Nanobody substitutions at a hydrophobic site on a cyanobacterial peptidase A2 domain protein

A leucine on a loop is the landmark of this site on the target, a peptidase A2 domain-containing protein from Cyanobacteriota. Beside it lie strands rich in valine and alanine, with a few acidic and polar residues nearby.

The target sequence, which may be one domain of the protein: MFWRQAEGLLDTGASVNVLPYELGLQLGLIWENETLSVVLAGNLARFEARAVVVEGQVSSFPAVDLAFAWTQATDVPLILGQANFFFEFEVCFFRARSEFEISPKQVG

The starting binder, a nanobody (VHH): QVQLQESGGGLVQAGGSLRLSCAASGSISKFLYRGWYRQAPGKEREFVAAIPSYFPDEYADSVKGRFTISRDNAKNTVYLQMNSLKPEDTAVYYCAVYPFSSSGELYWGQGTQVTVSS

Folding the sequences together gives this model.
């Protein structure tokens, strides 16, 4: 498993995290080895996708395991969505300033 | 490590119902994917149903409308409700799980026999 620096789109309207095909390859994922087929909603439903877990690290925060639909779609960004990015991080949006803050969730 | 214990199999007449359970125990309690597969004598193991943690449930065409997968996370258990059973459903049913880990692998139960008589 390789680390790659990437920029993700925070998307409160996305039900799941979405991993672009090429980024998965750069991380060292092998499509044929990931056999847990899943179906995405909307425009992505016509592309094959497979469920994977990869470690994600935001800034200097501890790394967490994130579930992604690894899609064969070619023009999709890295999407960070409700399940499970927003379960692992608290995200505060400051719309008047066009800003957001991310912090780790509180762990017991 | 995860240990899987299937239960609920048995002999049932055609048109009847069974409910299979798969209880997971051990140090792993969070899963990306849980599902059921089956294998009839002389045939390859085939997909039946899955309940992925963050994705829609999936069913094989041959069981849609008759089988329902569900879960109880407090009991770390997944269920397969099988209605309107047919002799063609006769098989060993296997639970399969994939841990929620970047280094995970698919784990299999030992199977439970379902026999549907006409």
């Amino acid at each position: 498993m390789f680390w790659r620096q990437a920029e993700g789109l925070l998307d409160t309207g996305a039900s799941v995290n979405v991993l672009p095909y090429e980024l998965g390859l750069q991380l060292g994922l092998i499509w044929e080895n990931e056999t847990l087929s899943v179906v995405l909603a909307g425009n992505l439903a016509r592309f094959e996708a497979r469920a994977v877990v990869v470690e994600g690290q935001v800034s200097s925060f501890p790394a967490v395991d994130l579930a992604f639909a690894w899609t064969q779609a070619t023009d999709v960004p890295l999407i960070l969505g409700q399940a499970n990015f927003f379960f692992e991080f608290e995200v505060c949006f400051f719309r008047a300033r066009s800003e957001f803050e991310i912090s780790p969730k509180q762990v017991g | 490590q995860v240990q899987l214990q299937e239960s609920g199999g048995g002999l049932v007449q055609a048109g009847g119902s069974l409910r299979l359970s798969c209880a997971a125990s051990g140090s792993i309690s969070k899963f990306l994917y849980r599902g059921w597969y089956r294998q009839a004598p002389g045939k390859e193991r085939e997909f039946v149903a899955a309940i992925p943690s963050y994705f829609p449930d999936e069913y094989a065409d041959s069981v849609k409308g008759r089988f329902t997968i569900s879960r109880d996370n407090a009991k770390n258990t997944v269920y397969l409700q099988m209605n309107s059973l047919k002799p063609e459903d006769t098989a060993v049913y296997y639970c399969a799980v994939y841990p929620f880990s970047s280094s995970g692998e698919l784990y299999w139960g030992q199977g439970t026999q379902v026999t549907v008589s006409s």

All structures and effects of substitutions described here were computed, not measured. Numbering runs sequentially along each chain and follows no antibody scheme.

At the start, that leucine, target L36, lay against the binder's Y33 in CDR1 and Y98 in CDR3. The binder's L32, F55, F100 and S102 covered the target strands around A51, V53 and A67, while its Y54 reached toward target A83, N84 and F87. In each round, a script made substitutions in the best design so far.

Round 1. Y33→F/S101→N removed the hydroxyl from the CDR1 ring resting on target L36 and replaced a CDR3 serine that grazed target V53 and D65. The pair was predicted to be advantageous and was carried forward. Both new residues kept the old contacts, but their surroundings changed: binder F47 and P52 settled on target L36, and framework Y37 hydrogen-bonded to target T35. Binder P52, Y98 and S102 gave up packing against target V38, L36 and V53, respectively. A less polar enclosure for the leucine may explain the gain, though neither substitution was tested alone.

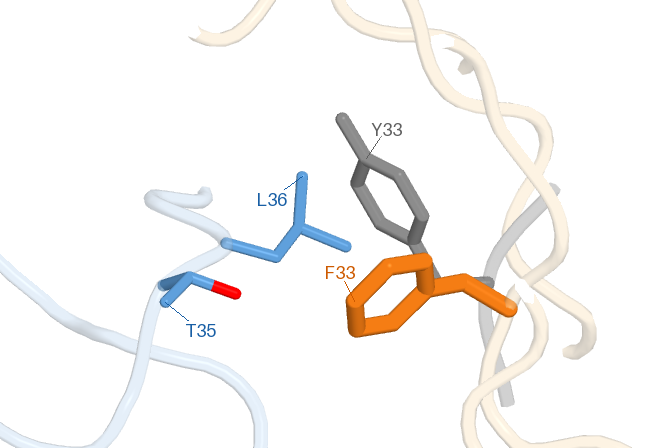
Y33→F beside target T35 and L36, with the old side chain in gray, the new one in orange and target residues in blue. These views use one predicted model apiece and draw its polar contacts as dashes; the text follows the consensus of the predictions, so the two can differ.

Round 2. F33→Y/F55→Y/N101→Y put a tyrosine into each CDR. F33 had rested on target L36, F55 had sat among target V16, V38, A51 and A69, and N101 had brushed target V53 and D65. Predicted binding was much weaker, and the variant was dropped. It could not be placed reliably on the target, so there were no contacts to interpret. Hydroxyls on nonpolar surfaces and extra bulk at binder position 101 were both possible causes.

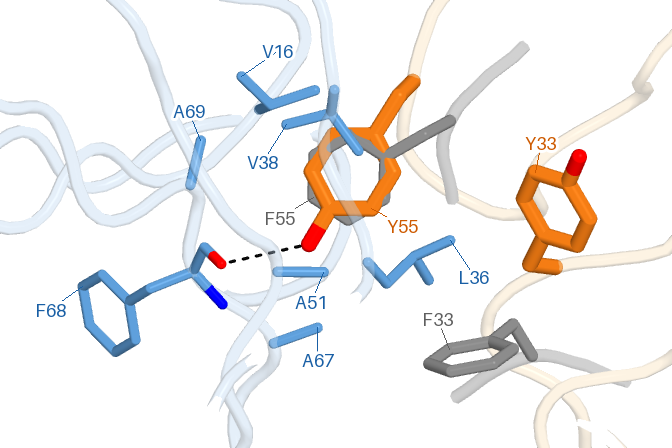
F55→Y and F33→Y with target V16, L36, V38, A51, A67, F68 and A69.

Round 3. Y98→R replaced a CDR3 tyrosine that by then was hydrogen-bonded to target E34. The modelled interaction got stronger, and R98 was kept. The arginine formed a salt bridge with that glutamate. Elsewhere, binder F55 picked up target F68, and binder Y37 lost its hydrogen bond to target T35. As the only substitution, R98 earned the credit, most likely because a long, positively charged side chain complemented the carboxylate better than a neutral hydroxyl had.

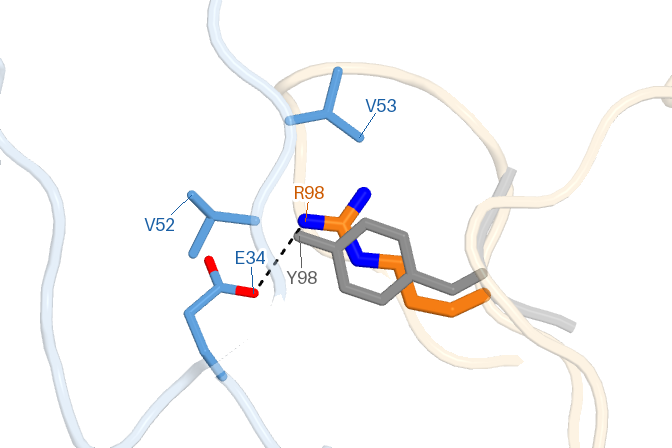
Y98→R with target E34, V52 and V53.

Round 4. L32→V/F55→I introduced smaller, beta-branched side chains. L32 in CDR1 had lain along target A51, V52 and V53, and F55 in CDR2 had covered target V16, V38, A51 and A67 through A69. The result was a large predicted loss, and both were discarded. No dependable binding geometry emerged. Since the replacements were still nonpolar, reach and shape probably mattered at one or both positions.

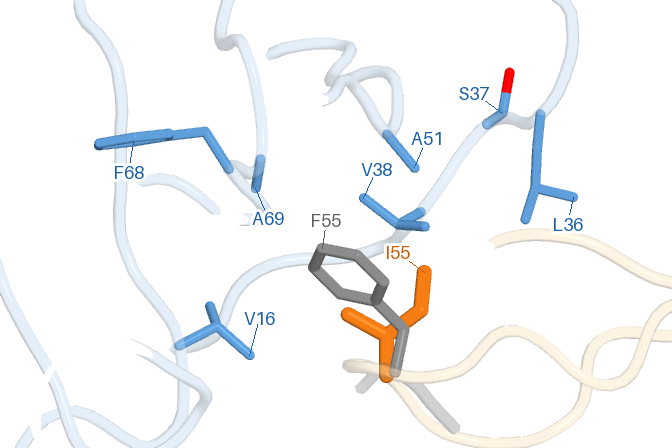
F55→I, laid onto the earlier design's pose, with target residues including V16, V38, A51, F68 and A69.

Round 5. S102→P/S103→G/L106→D changed a loosely engaged stretch of CDR3. S102 only skimmed target V53, S103 had no consistent partner, and L106 just reached target T35. Together they gave a predicted gain and became part of the best design so far. P102 packed against target V53, E55 and D65, G103 grazed target M1, and D106 hydrogen-bonded to target T35. Binder R98 added a hydrogen bond to the backbone of target N33, while binder F100 left target L66. Proline followed by glycine may have favored a turn that fitted this surface, but the individual contributions could not be separated.

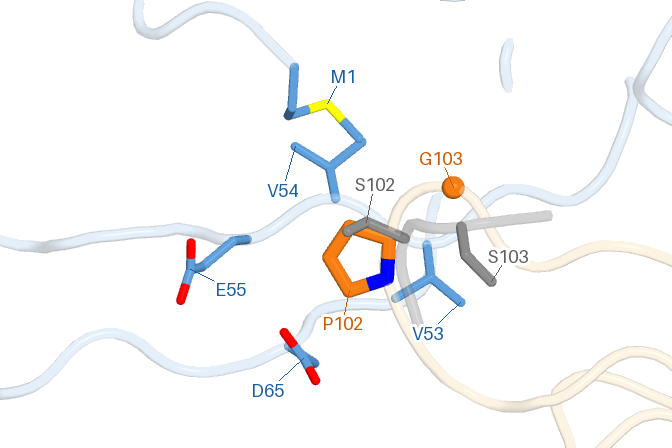
S102→P and S103→G with target M1, V53, V54, E55 and D65.

Round 6. L32→R exchanged the leucine lying on target A51, V52 and V53 for a long, charged residue. This was predicted to be severely damaging, so the leucine stayed. The complex no longer had a trustworthy arrangement. The likely reason was that a guanidinium group is costly to take out of water, and alanine and valine side chains offer nothing to compensate.

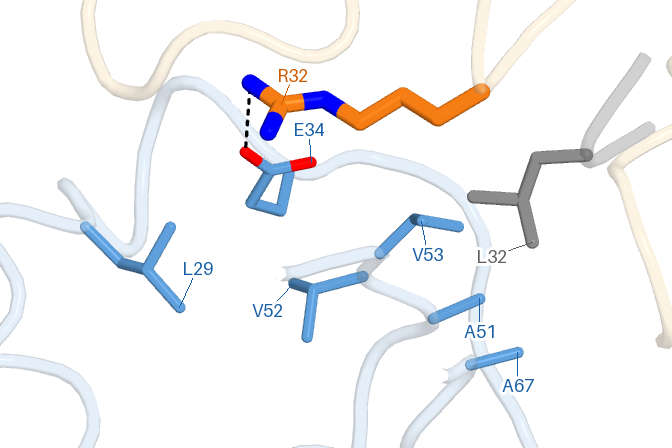
L32→R with target L29, E34, A51, V52, V53 and A67.

Round 7. L32→F/F55→W enlarged both the leucine on target A51 through V53 and the phenylalanine on the patch around target V16, V38 and A69. The modelled interaction got much weaker, and the pair was rejected. Yet both residues kept their partners, F32 added target A67, and W55 hydrogen-bonded to the backbone of target A83. Binder P102 also gained target V54, whereas binder P52 lost target L36 and binder Y54 lost target A67. These contacts did not readily explain so large a loss, although the bigger rings may have crowded their neighbors.

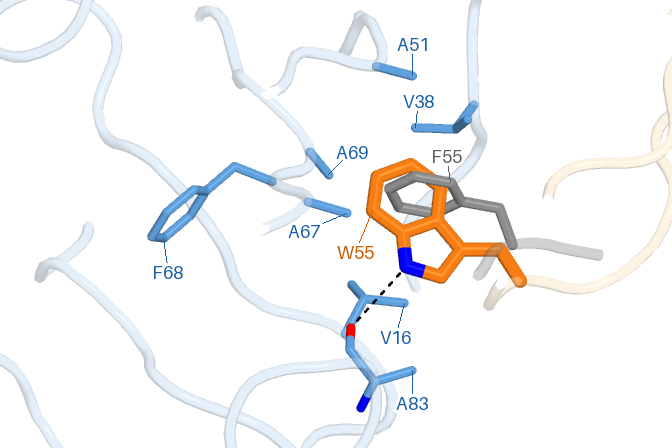
F55→W with target V16, V38, A51, A67, F68, A69 and A83.

Round 8. F33→Y/F100→L/N101→R altered the ring on target L36, the CDR3 ring spanning target V53, D65 and A67, and the asparagine brushing target V53 and D65. Predicted binding was weaker, and none was retained. Y33 stayed on target L36 and hydrogen-bonded to target T35, but L100 held only target V53, and binder F55 lost target A67. R101 remained peripheral, forming no salt bridge with target D65. Thinner coverage of the strands was a plausible cause, though the other substitutions could have contributed.

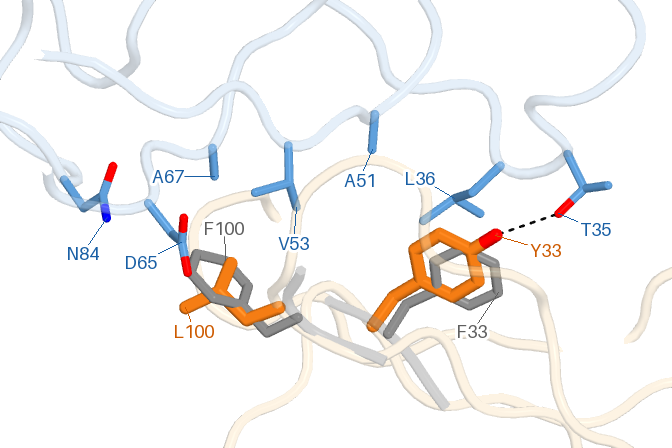
F100→L and F33→Y with target T35, L36, A51, V53, D65, A67 and N84.

Round 9. F100→Y added a hydroxyl to the ring lying across target V53, D65 and A67. It was predicted to be tolerated, with no clear gain, so F100 remained. The tyrosine still packed against target V53 and D65, and it hydrogen-bonded to target N84 and the backbone of target D65 and A67. Those bonds probably did little more than repay the cost of separating polar groups from water.

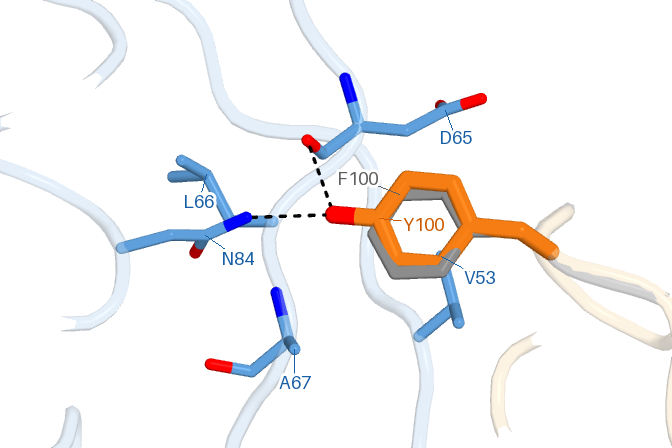
F100→Y with target V53, D65, L66, A67 and N84.

Round 10. F33→Y/F55→Y added hydroxyls to the ring on target L36 and the ring among target V16, V38, A51 and A67 through A69, this time leaving binder N101 alone. A predicted loss followed, and both phenylalanines stayed. Y33 added packing on target A51 and a hydrogen bond to target T35. Y55 traded its packing on target A67 through A69 for hydrogen bonds to the backbone of target F68 and A69, and binder R98 lost its bond to target N33. The new polar contacts apparently did not make up for what was lost. The steeper fall in round 2 hinted at a further cost from N101→Y, although the parent designs differed.

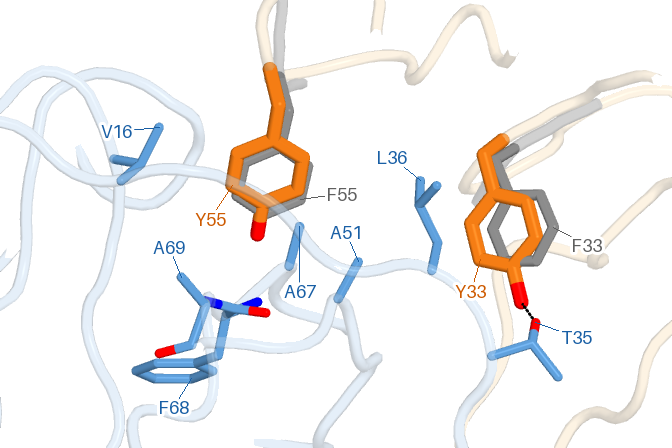
F55→Y and F33→Y with target V16, T35, L36, A51, A67, F68 and A69.

Round 11. L32→E/P52→S/G103→S put polar side chains in place of the leucine on target A51 through V53, the CDR2 proline on target L36 and the glycine near target M1. The set was predicted to be highly damaging and was not kept. None of the new residues found a stable partner, and the nanobody shifted. Binder F47 and A50 came off target L36, and binder R98 lost its bond to target N33, while binder F33 and F100 picked up target V38 and A51, respectively. Charge at binder position 32 was a likely contributor, given round 6.

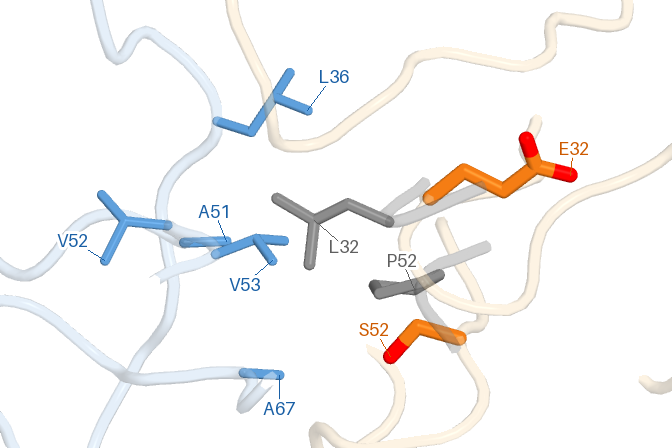
L32→E and P52→S with target L36, A51, V52, V53 and A67.

Round 12. F33→L/F55→W/N101→W shrank the residue on target L36 and placed tryptophans at the positions facing the target's V16 and V38 patch and skirting its V53 and D65. Predicted binding was far weaker, leaving the best design so far unchanged. There was no reliable complex to inspect. W55 had also featured in the large loss of round 7, which suggested that it was too bulky, but it was never tested alone.

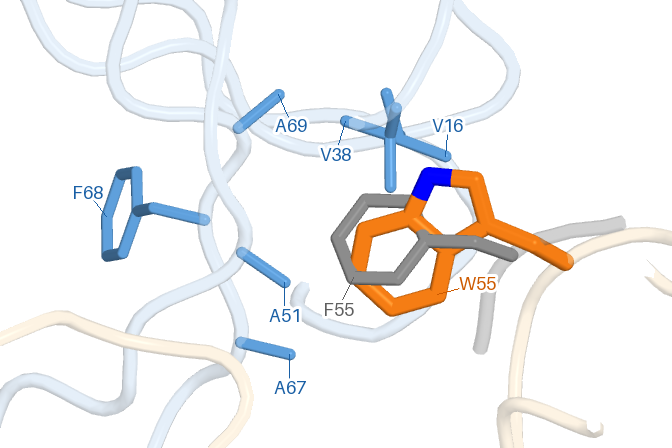
F55→W, laid onto the earlier design's pose, with target V16, V38, A51, A67, F68 and A69.

Round 13. F33→L/Y54→R/G103→A replaced the ring on target L36, the CDR2 tyrosine against target A67, A83 and N84, and the glycine grazing target M1. The predicted loss was large, and the variant was set aside. Its position on the target was too uncertain to assign contacts. Loss of aromatic packing could have been responsible, as could a CDR3 turn less comfortable with alanine.

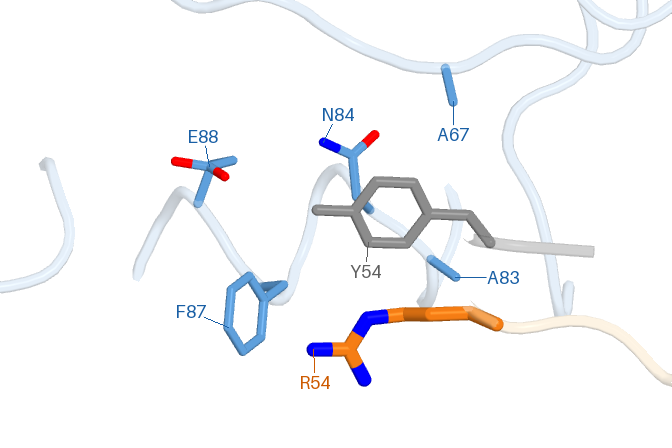
Y54→R, laid onto the earlier design's pose, with target A67, A83, N84, F87 and E88.

Round 14. L32→G/G103→F removed the side chain lying on target A51 through V53 and added a ring where glycine had brushed target M1. The modelled interaction weakened sharply, and neither substitution was adopted. No convincing placement was found. Glycine presumably left the strand uncovered and loosened CDR1, while phenylalanine may have been hard to accommodate in the CDR3 turn.

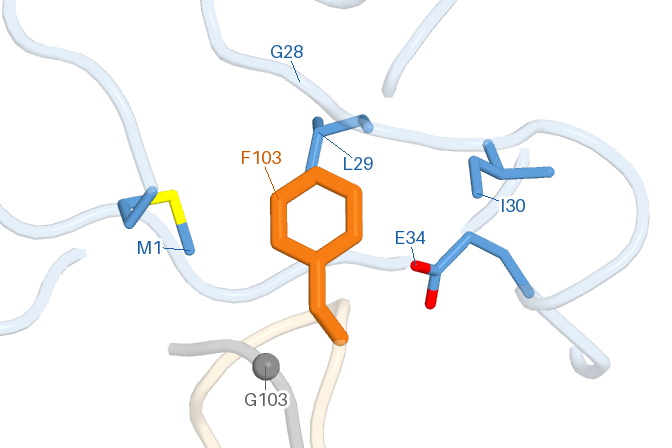
G103→F, laid onto the earlier design's pose, with target M1, G28, L29, I30 and E34.

Round 15. E58→Q neutralized a CDR2 glutamate that leaned on target L36. Predicted binding was essentially unchanged, and E58 was retained. The glutamine kept that contact and also reached target V38. This position seemed to contribute through side-chain packing, with little dependence on the negative charge.

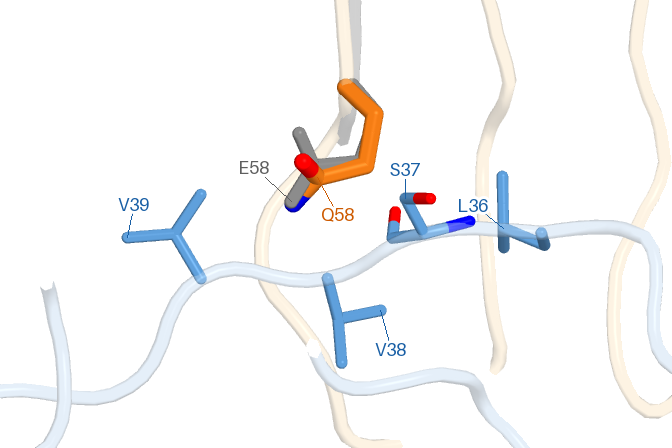
E58→Q with target L36, S37, V38 and V39.

Round 16. P102→V replaced the CDR3 proline sitting on target V53, E55 and D65. The modelled interaction held about level, so the proline stayed. Valine lay against target V53, V54 and E55, binder F100 regained target L66, and binder E58 hydrogen-bonded to the backbone of target V39. A compact nonpolar side chain appeared sufficient here, which argued against proline's rigidity being essential to the gain in round 5.

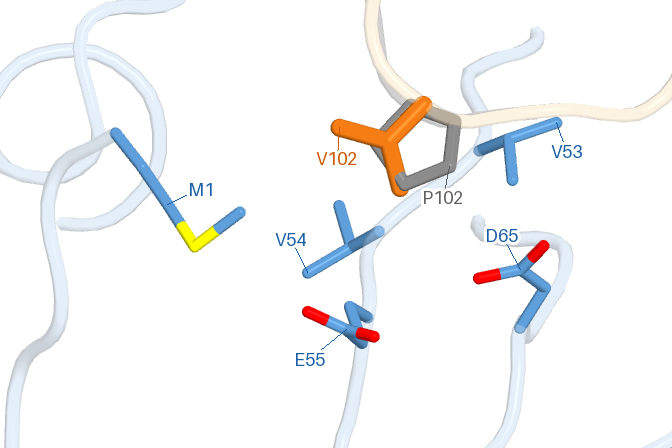
P102→V with target M1, V53, V54, E55 and D65.

Round 17. D106→N swapped the aspartate hydrogen-bonded to target T35 for its amide. The substitution was predicted to be tolerated but offered no advantage, and it was not carried forward. N106 kept the hydrogen bond. Binder Y37 gained packing and a hydrogen bond with target T35, and binder F100 reached target L66, while binder F55 lost target A67 and binder R98 lost target N33. A neutral partner apparently served the threonine as well as a charged one.

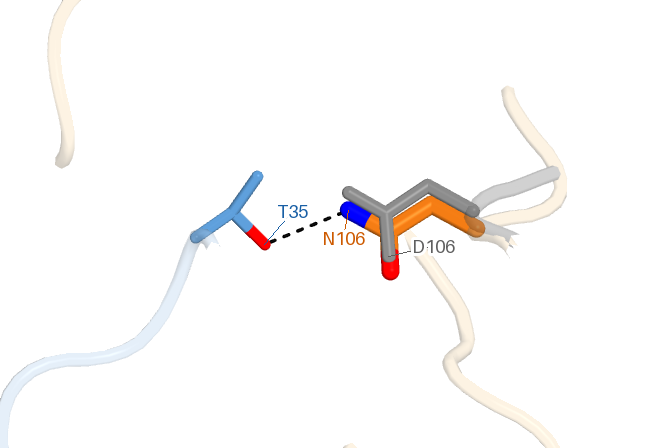
D106→N beside target T35.

Round 18. F33→L/P52→V/D106→S changed the phenylalanine and proline that both touched target L36, along with the aspartate bonded to target T35. This brought a heavy predicted loss, and the set was discarded. Without a credible model of the complex, the cause stayed uncertain, though the fit around the target leucine may have been spoiled. Every variant carrying F33→L fared very badly, but each had other substitutions too.

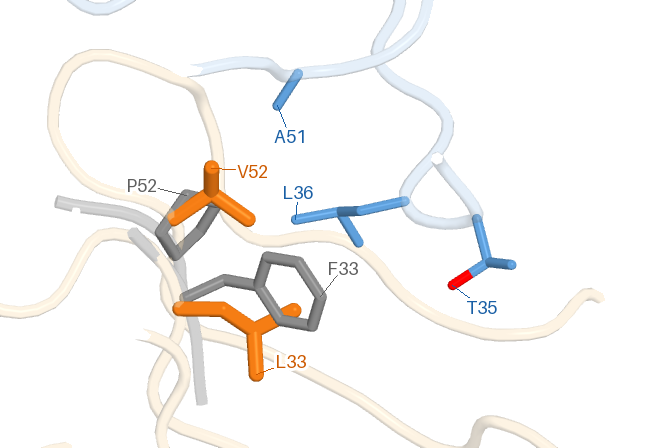
F33→L and P52→V with target T35, L36 and A51.

Round 19. Y54→R/F100→Q put flexible polar residues in place of the ring on target A67, A83 and N84 and the ring on target V53, D65 and A67. Predicted binding became much weaker, and both rings were kept. The variant had no well-defined position on the target. Because tyrosine had been tolerated at binder position 100, the likelier problem was the loss of flat packing surface around target A67 rather than the mere presence of a polar group. The blame could not be divided between the substitutions.

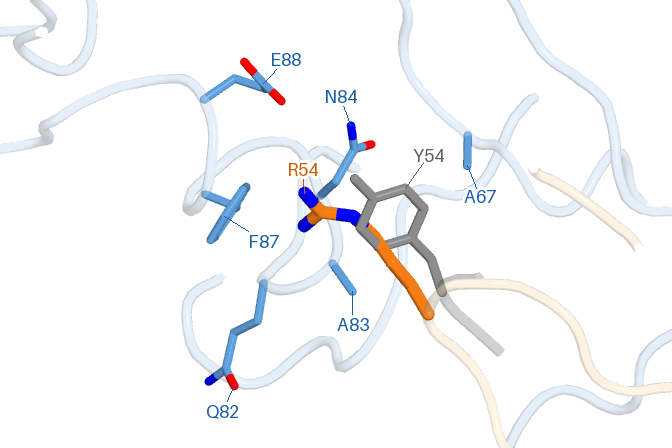
Y54→R, laid onto the earlier design's pose, with target A67, Q82, A83, N84, F87 and E88.

The best design overall came from round 5 and carried Y33→F/Y98→R/S101→N/S102→P/S103→G/L106→D. Its predicted binding was far stronger than that of the starting nanobody, although confidence in the modelled interface was only moderate.

Its sequence: QVQLQESGGGLVQAGGSLRLSCAASGSISKFLFRGWYRQAPGKEREFVAAIPSYFPDEYADSVKGRFTISRDNAKNTVYLQMNSLKPEDTAVYYCAVRPFNPGGEDYWGQGTQVTVSS

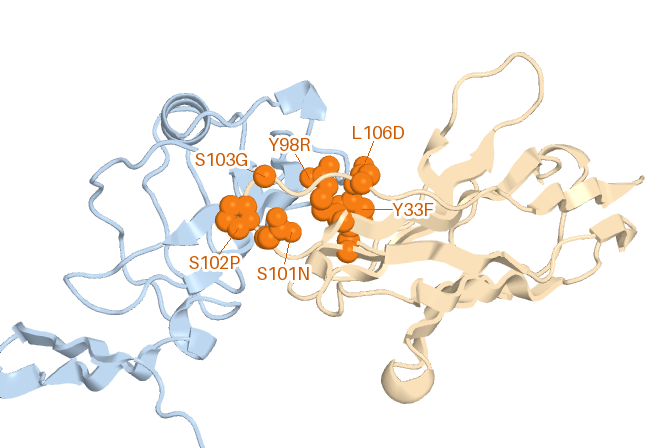
The whole final complex, with the target in pale blue, the binder in pale orange and side chains that differ from the start as orange spheres.

Against this target, the predictions favored a closely fitted nonpolar core. On the target strands, that meant leucine at binder position 32, phenylalanine at 55, and phenylalanine or tyrosine at 100, with binder Y54 extending toward target A83 and N84. Around target L36, they favored binder F33, supported by F47, A50, P52 and either glutamate or glutamine at 58. At the rim, they favored arginine at binder position 98 to pair with target E34, a compact proline or valine at 102, and aspartate or asparagine at 106 to hydrogen-bond with target T35.

The clearest thing to avoid was charge at binder position 32, where arginine alone caused a large predicted loss. Combined substitutions also argued against shrinking or enlarging binder residues 32 and 55, adding hydroxyls at 33 and 55 together, and giving up the rings at 33, 54 or 100. Extra hydrogen bonds within the core brought no predicted gain, so the favored binder matched the nonpolar center by shape and kept its charged and polar partners for the edge.